# Shaping a nanobody against a Thalassomonas regulator

The target is a helix-turn-helix transcriptional regulator from Thalassomonas, possibly just one domain of it.

Target sequence: MSSAEQLLQFNESIRAEPLLPFTITPVKPVETLTAKELFFIHQLDKITAEHHHDLLFNSSVAAKLLATSQRQLHRKLTQLFQKNFTQYLGQYRLARALPLLKTGLQIVLICDMVGFSSPSYFAKCFKKTYGITPKQFQQGKR

Starting nanobody: QVQLQESGGGLVQPGGSLRLSCAASGTNSRGNPAGWYRQAPGKERELVASIYILGITWYAESVEGRFTISRDNVKNTLYLQMNSLKPEDTAMYYCRDFKYDSWGQGTQVTVSS

Structure prediction before any mutation:
Amino acid sequence: MSSAEQLLQFNESIRAEPLLPFTITPVKPVETLTAKELFFIHQLDKITAEHHHDLLFNSSVAAKLLATSQRQLHRKLTQLFQKNFTQYLGQYRLARALPLLKTGLQIVLICDMVGFSSPSYFAKCFKKTYGITPKQFQQGKR
Amino acid sequence: QVQLQESGGGLVQPGGSLRLSCAASGTNSRGNPAGWYRQAPGKERELVASIYILGITWYAESVEGRFTISRDNVKNTLYLQMNSLKPEDTAMYYCRDFKYDSWGQGTQVTVSS
């Protein structure tokens, strides 16, 4: 299926069913994004959902899965999210930790499940991003 | 760079309600993690409610069930609905955008009989 056919089918699916929320929000309001931009954001979210737990998942792998070059991936990430791939993936992993922390699972286990190699680094990044530690987040209320 | 302005504070009786607003300007803060802090005299500033991506929220135990954080992305405004207010809720309330590490100037809430 050509890229043009994929974009056309994606446009038709948007009209038929509403898109699910993206894990990482683009810097522009969703209503101002083109169909091509929405398709890229959706495909990026999909592959990242599948692979974020994998320590070997990197920009080279992501570019191949998106059928694009690393240079183009970087340009689109900068344009749409103001992030490089490492930043995008790190924020994605932290976001996926939020619902897991609500389950009461051990923080060391959650760290491994979302693709962080170090619990102390995970806690530091989590606090920088969300204002409290993972332990504090678990101890709070819904 | 984001500028934050709180409003909606005031004097209220125990059991009353207030809704705080935090208007963001200067840049797009849409979807950023954000929260409400409070600081009573002689105490450290504490996070009482926060909102994250996908609408995930967090509340301190002391306010759970009484306070509700919400956001209007069209108006670029963060809200804190405070119900069943108690004298111990008396504090200066601040909003914070965690991405930009930006704070508002604060709005005073006083709960007094």
């Amino acid at each position: 299926m050509s890229s043009a056919e994929q974009l056309l089918q994606f446009n038709e699916s948007i009209r038929a069913e509403p898109l699910l929320p993206f894990t990482i929000t683009p810097v522009k309001p969703v209503e101002t994004l083109t169909a091509k931009e929405l398709f890229f954001i959706h495909q990026l979210d999909k592959i990242t959902a599948e692979h974020h737990h994998d320590l070997l998942f990197n920009s080279s792998v992501a570019a191949k899965l998106l059928a694009t070059s690393q240079r183009q991936l970087h340009r689109k990430l900068t344009q749409l999210f103001q992030k490089n791939f490492t930043q995008y993936l790190g924020q994605y992993r932290l976001a996926r930790a939020l619902p897991l922390l609500k389950t009461g699972l051990q923080i060391v286990l959650i760290c491994d499940m979302v693709g962080f190699s170090s619990p102390s680094y995970f806690a530091k990044c989590f606090k920088k991003t969300y204002g409290i530690t993972p332990k504090q987040f678990q101890q709070g209320k819904r | 760079q984001v500028q934050l302005q709180e409003s909606g504070g005031g004097l209220v009786q125990p059991g009353g309600s207030l809704r705080l607003s935090c208007a963001a300007s200067g840049t797009n803060s849409r979807g950023n993690p954000a929260g409400w802090y409070r600081q009573a005299p002689g105490k450290e500033r504490e996070l009482v409610a926060s909102i994250y991506i996908l609408g995930i929220t967090w509340y301190a135990e002391s306010v759970e069930g009484r306070f509700t954080i919400s956001r209007d992305n069209v108006k670029n405004t963060l809200y804190l609905q405070m119900n069943s207010l108690k004298p111990e809720d008396t504090a200066m309330y601040y909003c914070r955008d965690f991405k930009y590490d930006s704070w508002g100037q604060g709005t005073q809430v006083t709960v007094s009989s």

The site spans helices and loops, including the target's Thr23 to Glu31, Ala95 to Lys102 and Tyr130 to Arg142. All structures and outcomes here come from computation, not measurement. Numbering is sequential along each chain, without an antibody scheme. Substitutions are always in the nanobody, and each candidate is compared with the working design, the best so far.

## 1. Y59T and F98H

Problem: Tyr59 in CDR2 touches the target's Lys141 and Arg142, while Phe98 in CDR3 rests on Tyr130 and Gly131. What do Y59T and F98H do?

Solution: They are predicted to weaken binding greatly, leaving no reliable pose. Lost nonpolar surface could matter at either position.

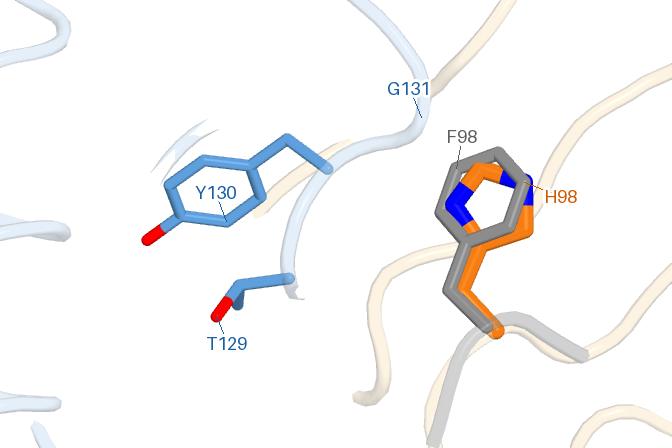
F98H beside the target's Tyr130 and Gly131, with the old side chain gray, the new one orange and target residues blue. Throughout, dashed lines are the polar contacts of just the one model drawn; the text follows the consensus of the predictions, so the two can differ.

## 2. N28F, I53M, L54S and T57K

Problem: Asn28 in CDR1 hydrogen-bonds to the target's Val27 backbone. In CDR2, Ile53 touches Thr23 and Ala95, Leu54 touches Pro21, and Thr57's backbone bonds to Lys102. How does N28F, I53M, L54S and T57K fare as a set?

Solution: The modelled interaction gets much weaker, and its geometry is uncertain. No single substitution can be blamed.

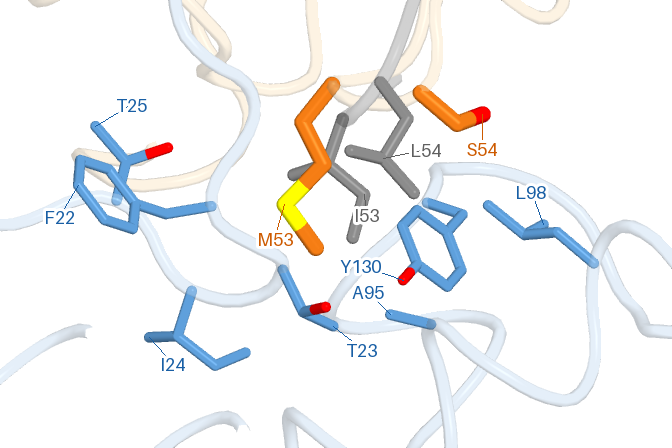
I53M and L54S near the target's Thr23, Ala95 and Leu98.

## 3. Y52V and I53W

Problem: Tyr52 in CDR2 lies against the target's Leu98, Tyr130 and Phe137 and hydrogen-bonds to the Tyr130 backbone. Ile53 meets Thr23 and Ala95. What follows from Y52V with I53W?

Solution: The pair is predicted to be very harmful, with no trustworthy complex. Valine may leave a gap, or tryptophan may crowd its neighbours.

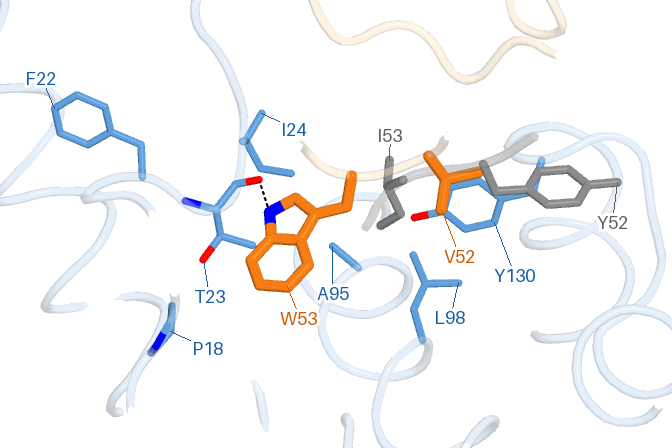
Y52V and I53W near the target's Thr23, Leu98 and Tyr130.

## 4. N28W and Y52L

Problem: Asn28 bonds to the target's Val27, and Tyr52 covers Leu98, Tyr130 and Phe137. What about N28W with Y52L?

Solution: Predicted binding weakens sharply, and the placement is unreliable. Tryptophan's bulk is one possible cause, but the pair cannot be separated here.

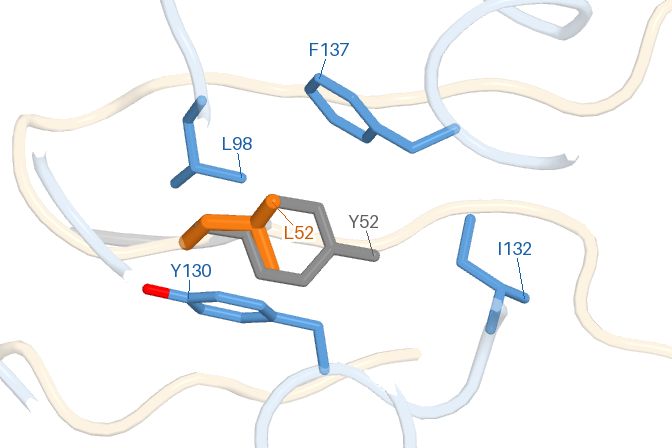
Y52L with the target's Leu98, Tyr130 and Phe137.

## 5. R30L, Y52M, L54M and W58L

Problem: Arg30 in CDR1 forms a salt bridge with the target's Glu31. Tyr52 touches Tyr130, and Leu54 touches Pro21. Trp58 in CDR2 covers Ile132, Phe137 and Gly140 and bonds to the Gln136 and Phe137 backbone. What happens with R30L, Y52M, L54M and W58L?

Solution: The modelled interaction gets far weaker, with no convincing pose. Removing a charge pair and two aromatic side chains may cost too much.

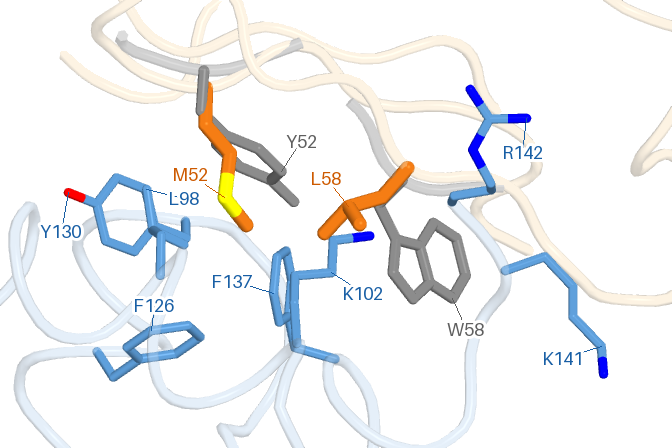
Y52M and W58L, laid onto the earlier pose, near the target's Leu98, Tyr130 and Phe137.

## 6. Y52N, L54I, I56F and Y59A

Problem: Tyr52 and Ile56 share the target's Leu98, Leu54 meets Pro21, and Tyr59 reaches Lys141 and Arg142. How does CDR2 respond to Y52N, L54I, I56F and Y59A?

Solution: They are predicted to weaken binding severely, leaving the pose in doubt. Polar asparagine may suit the hydrophobic patch poorly, though the others could contribute.

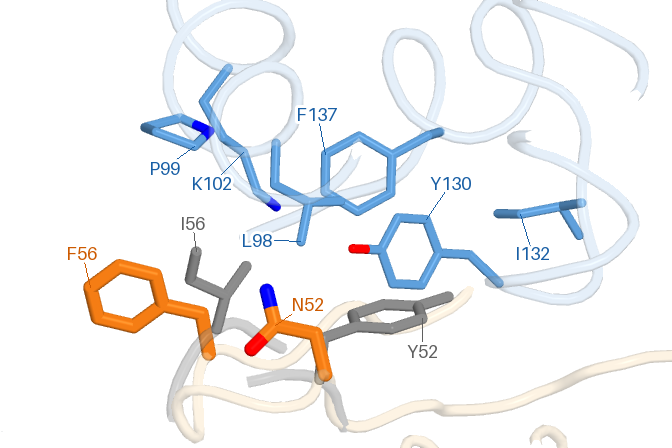
Y52N and I56F, laid onto the earlier pose, near the target's Leu98, Tyr130 and Phe137.

## 7. Y52V

Problem: Tyr52 spans the target's Leu98, Tyr130 and Phe137. What does Y52V do alone?

Solution: It is predicted to be very harmful, and no dependable pose emerges. Valine is probably too short to fill this patch, which could by itself account for candidate 3.

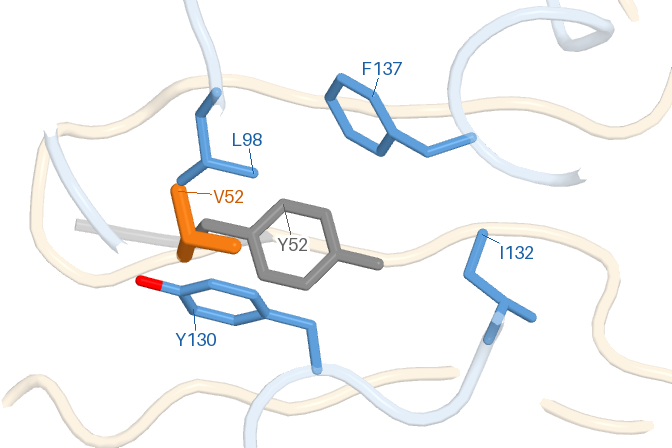
Y52V, laid onto the earlier pose, with the target's Leu98, Tyr130 and Phe137.

## 8. W58I

Problem: Trp58 covers the target's Ile132, Phe137 and Gly140 and bonds to nearby backbone. Can W58I take over?

Solution: The modelled interaction gets much weaker, without a credible arrangement. Isoleucine is hydrophobic too, so the position likely needs the indole's broad face or its hydrogen-bond donor.

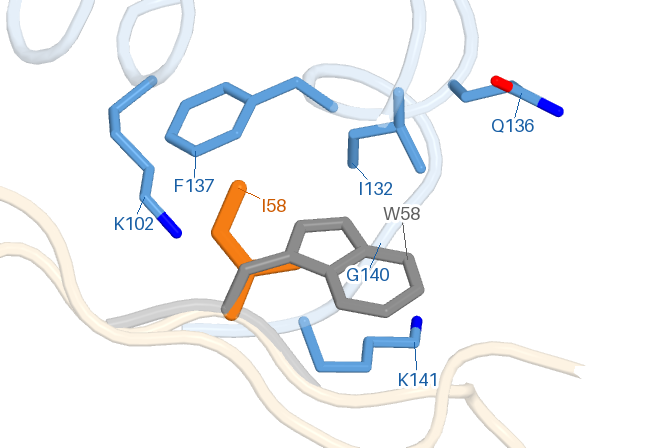
W58I, laid onto the earlier pose, near the target's Ile132, Gln136 and Phe137.

## 9. W58S and R96T

Problem: Trp58 sits on the target's Ile132 and Phe137, while Arg96 in CDR3 only grazes Gly131. What comes of W58S with R96T?

Solution: They are predicted to weaken binding greatly, and the pose is uncertain. Given candidate 8, losing tryptophan is the likelier cause.

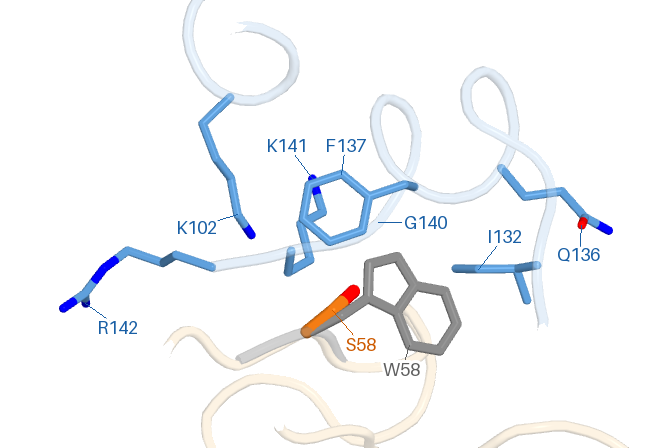
W58S, laid onto the earlier pose, near the target's Ile132, Phe137 and Gly140.

## 10. F98M

Problem: Phe98 rests on the target's Tyr130 and Gly131. What does F98M change?

Solution: It is predicted to strengthen binding and enters the working design. Met98 touches the same residues, while the nanobody's Glu61 loses contact with Lys141. These contacts do not explain the gain, though a flexible side chain may fit more easily.

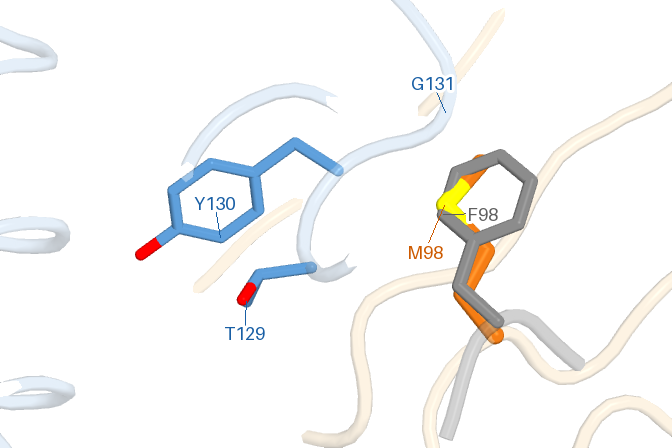
F98M beside the target's Tyr130 and Gly131.

## 11. N28Y, Y52L, I53N and K99Q

Problem: Asn28 now touches the target's Pro29, and Ile53 touches Thr23. Tyr52 still covers Leu98, Tyr130 and Phe137, and Lys99 in CDR3 brushes Val27. What do N28Y, Y52L, I53N and K99Q do together?

Solution: The modelled interaction gets stronger, so all four are carried forward. Tyr28 pairs backbones with the target's Val27 and touches Lys28 and Pro29. Leu52 keeps tyrosine's packing partners without its hydrogen bond. Asn53 bonds to Tyr130 and the Thr23 backbone, while Gln99 bonds to the Thr25 backbone and lies against Lys83.

Elsewhere, the nanobody's Arg96 gains a bond to Lys128 and Asn32 one to Thr25, while Trp58 loses its bond to Gln136. The new hydrogen bonds may help, as may removing a positive charge near Lys83, but none is isolated. Y52L also appears in candidate 4, so its context evidently matters.

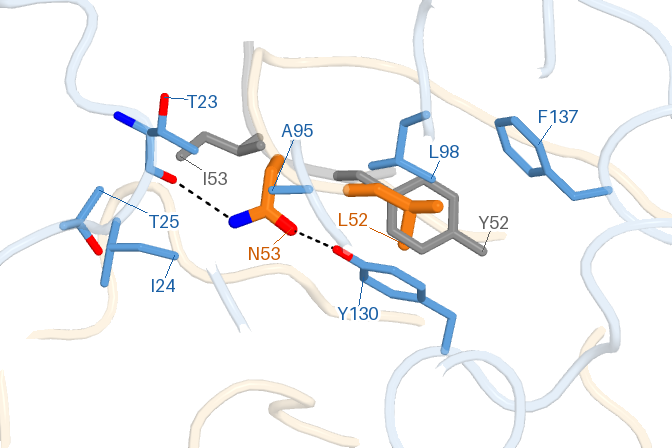
Y52L and I53N among the target's Thr23, Leu98, Tyr130 and Phe137.

## 12. Y28T and L54F

Problem: Tyr28 runs along the target's Val27 to Pro29, and Leu54 now touches Pro99. What is the effect of Y28T with L54F?

Solution: They are predicted to strengthen binding greatly, and both join the working design. Thr28 keeps the backbone pairing and adds packing on Val27. Phe54 reaches the target's Thr23, Ala95, Arg96 and Pro99. The nanobody's Tyr100 gains contact with Lys83, while Asn32 loses its Thr25 bond. The ring's wider coverage is a plausible reason, although threonine may share the credit.

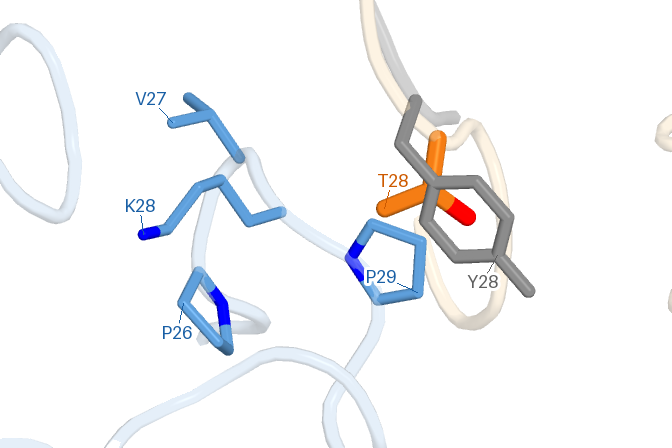
Y28T alongside the target's Val27, Lys28 and Pro29.

## 13. L52W and M98W

Problem: Leu52 and Met98 both touch the target's Tyr130, with Leu52 also meeting Leu98 and Phe137. How do L52W and M98W fare?

Solution: They are predicted to be very harmful, giving no reliable complex. Two indoles may overcrowd Tyr130.

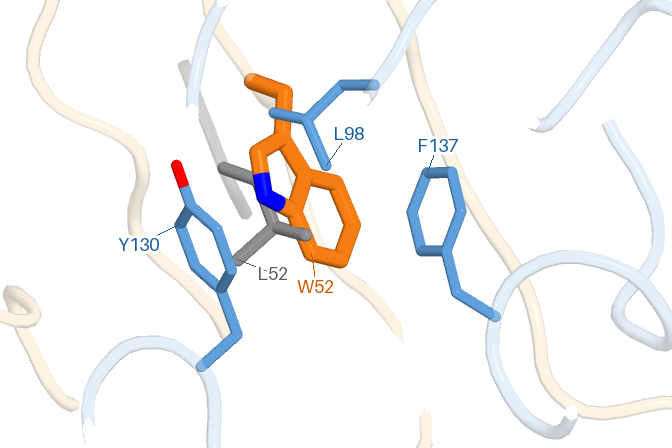
L52W with the target's Leu98, Tyr130 and Phe137.

## 14. L52Y, N53F, W58H and M98I

Problem: Leu52 and Met98 touch the target's Tyr130, Asn53 bonds to it and to Thr23, and Trp58 covers Ile132 and Phe137. What results from L52Y, N53F, W58H and M98I?

Solution: The modelled interaction gets far weaker, and the pose is doubtful. Tyrosine has served at position 52 before, so suspicion falls more on losing Asn53's hydrogen bonds or Trp58's surface.

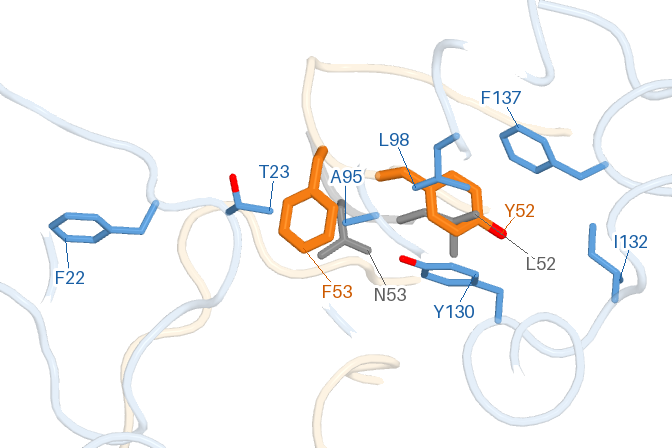
L52Y and N53F near the target's Thr23, Leu98 and Tyr130.

## 15. F54N and Q99L

Problem: Phe54 covers the target's Thr23, Ala95, Arg96 and Pro99, and Gln99 bonds to Thr25, Lys83 and Gln91. What happens with F54N and Q99L?

Solution: Predicted binding weakens drastically, with no convincing placement. Asparagine offers less packing surface and leucine's side chain cannot hydrogen-bond, so either could be responsible.

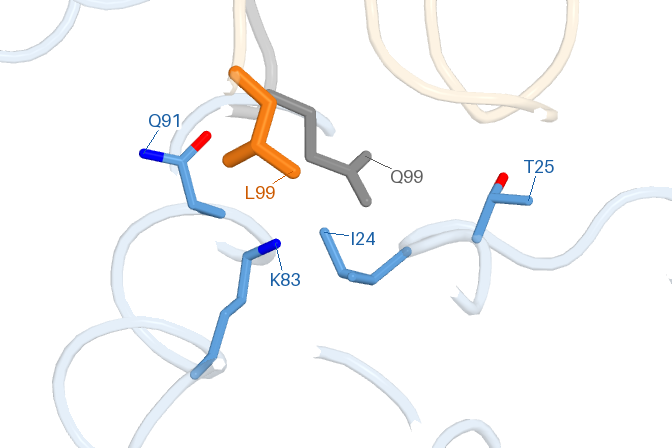
Q99L near the target's Thr25, Lys83 and Gln91.

## What the target wants

Candidate 12 is the best overall, with a confidently modelled interface and much stronger predicted binding than the start. It carries N28T, Y52L, I53N, L54F, F98M and K99Q.

Final nanobody: QVQLQESGGGLVQPGGSLRLSCAASGTTSRGNPAGWYRQAPGKERELVASILNFGITWYAESVEGRFTISRDNVKNTLYLQMNSLKPEDTAMYYCRDMQYDSWGQGTQVTVSS

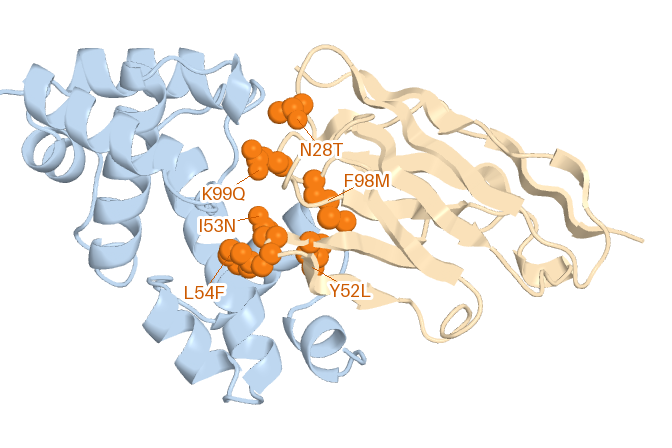
The final complex, with the target pale blue, the nanobody pale orange and side chains that differ from the start as orange spheres.

The predictions favor hydrophobic cover over the target's Leu98, Tyr130, Ile132 and Phe137, supplied by the nanobody's Leu52, Ile56, Trp58 and Met98. Single substitutions give the clearest guidance: keep tryptophan at 58, avoid valine at 52, and prefer methionine to phenylalanine at 98.

Around that core, with evidence only from combinations, they favor an aromatic ring at 54 against the target's Ala95 and Pro99, neutral amides at 53 and 99 bonding to the Thr23 and Thr25 backbone, and threonine at 28 beside Val27. They disfavor paired tryptophans at 52 and 98, and stripping the ring from 54 together with the amide from 99.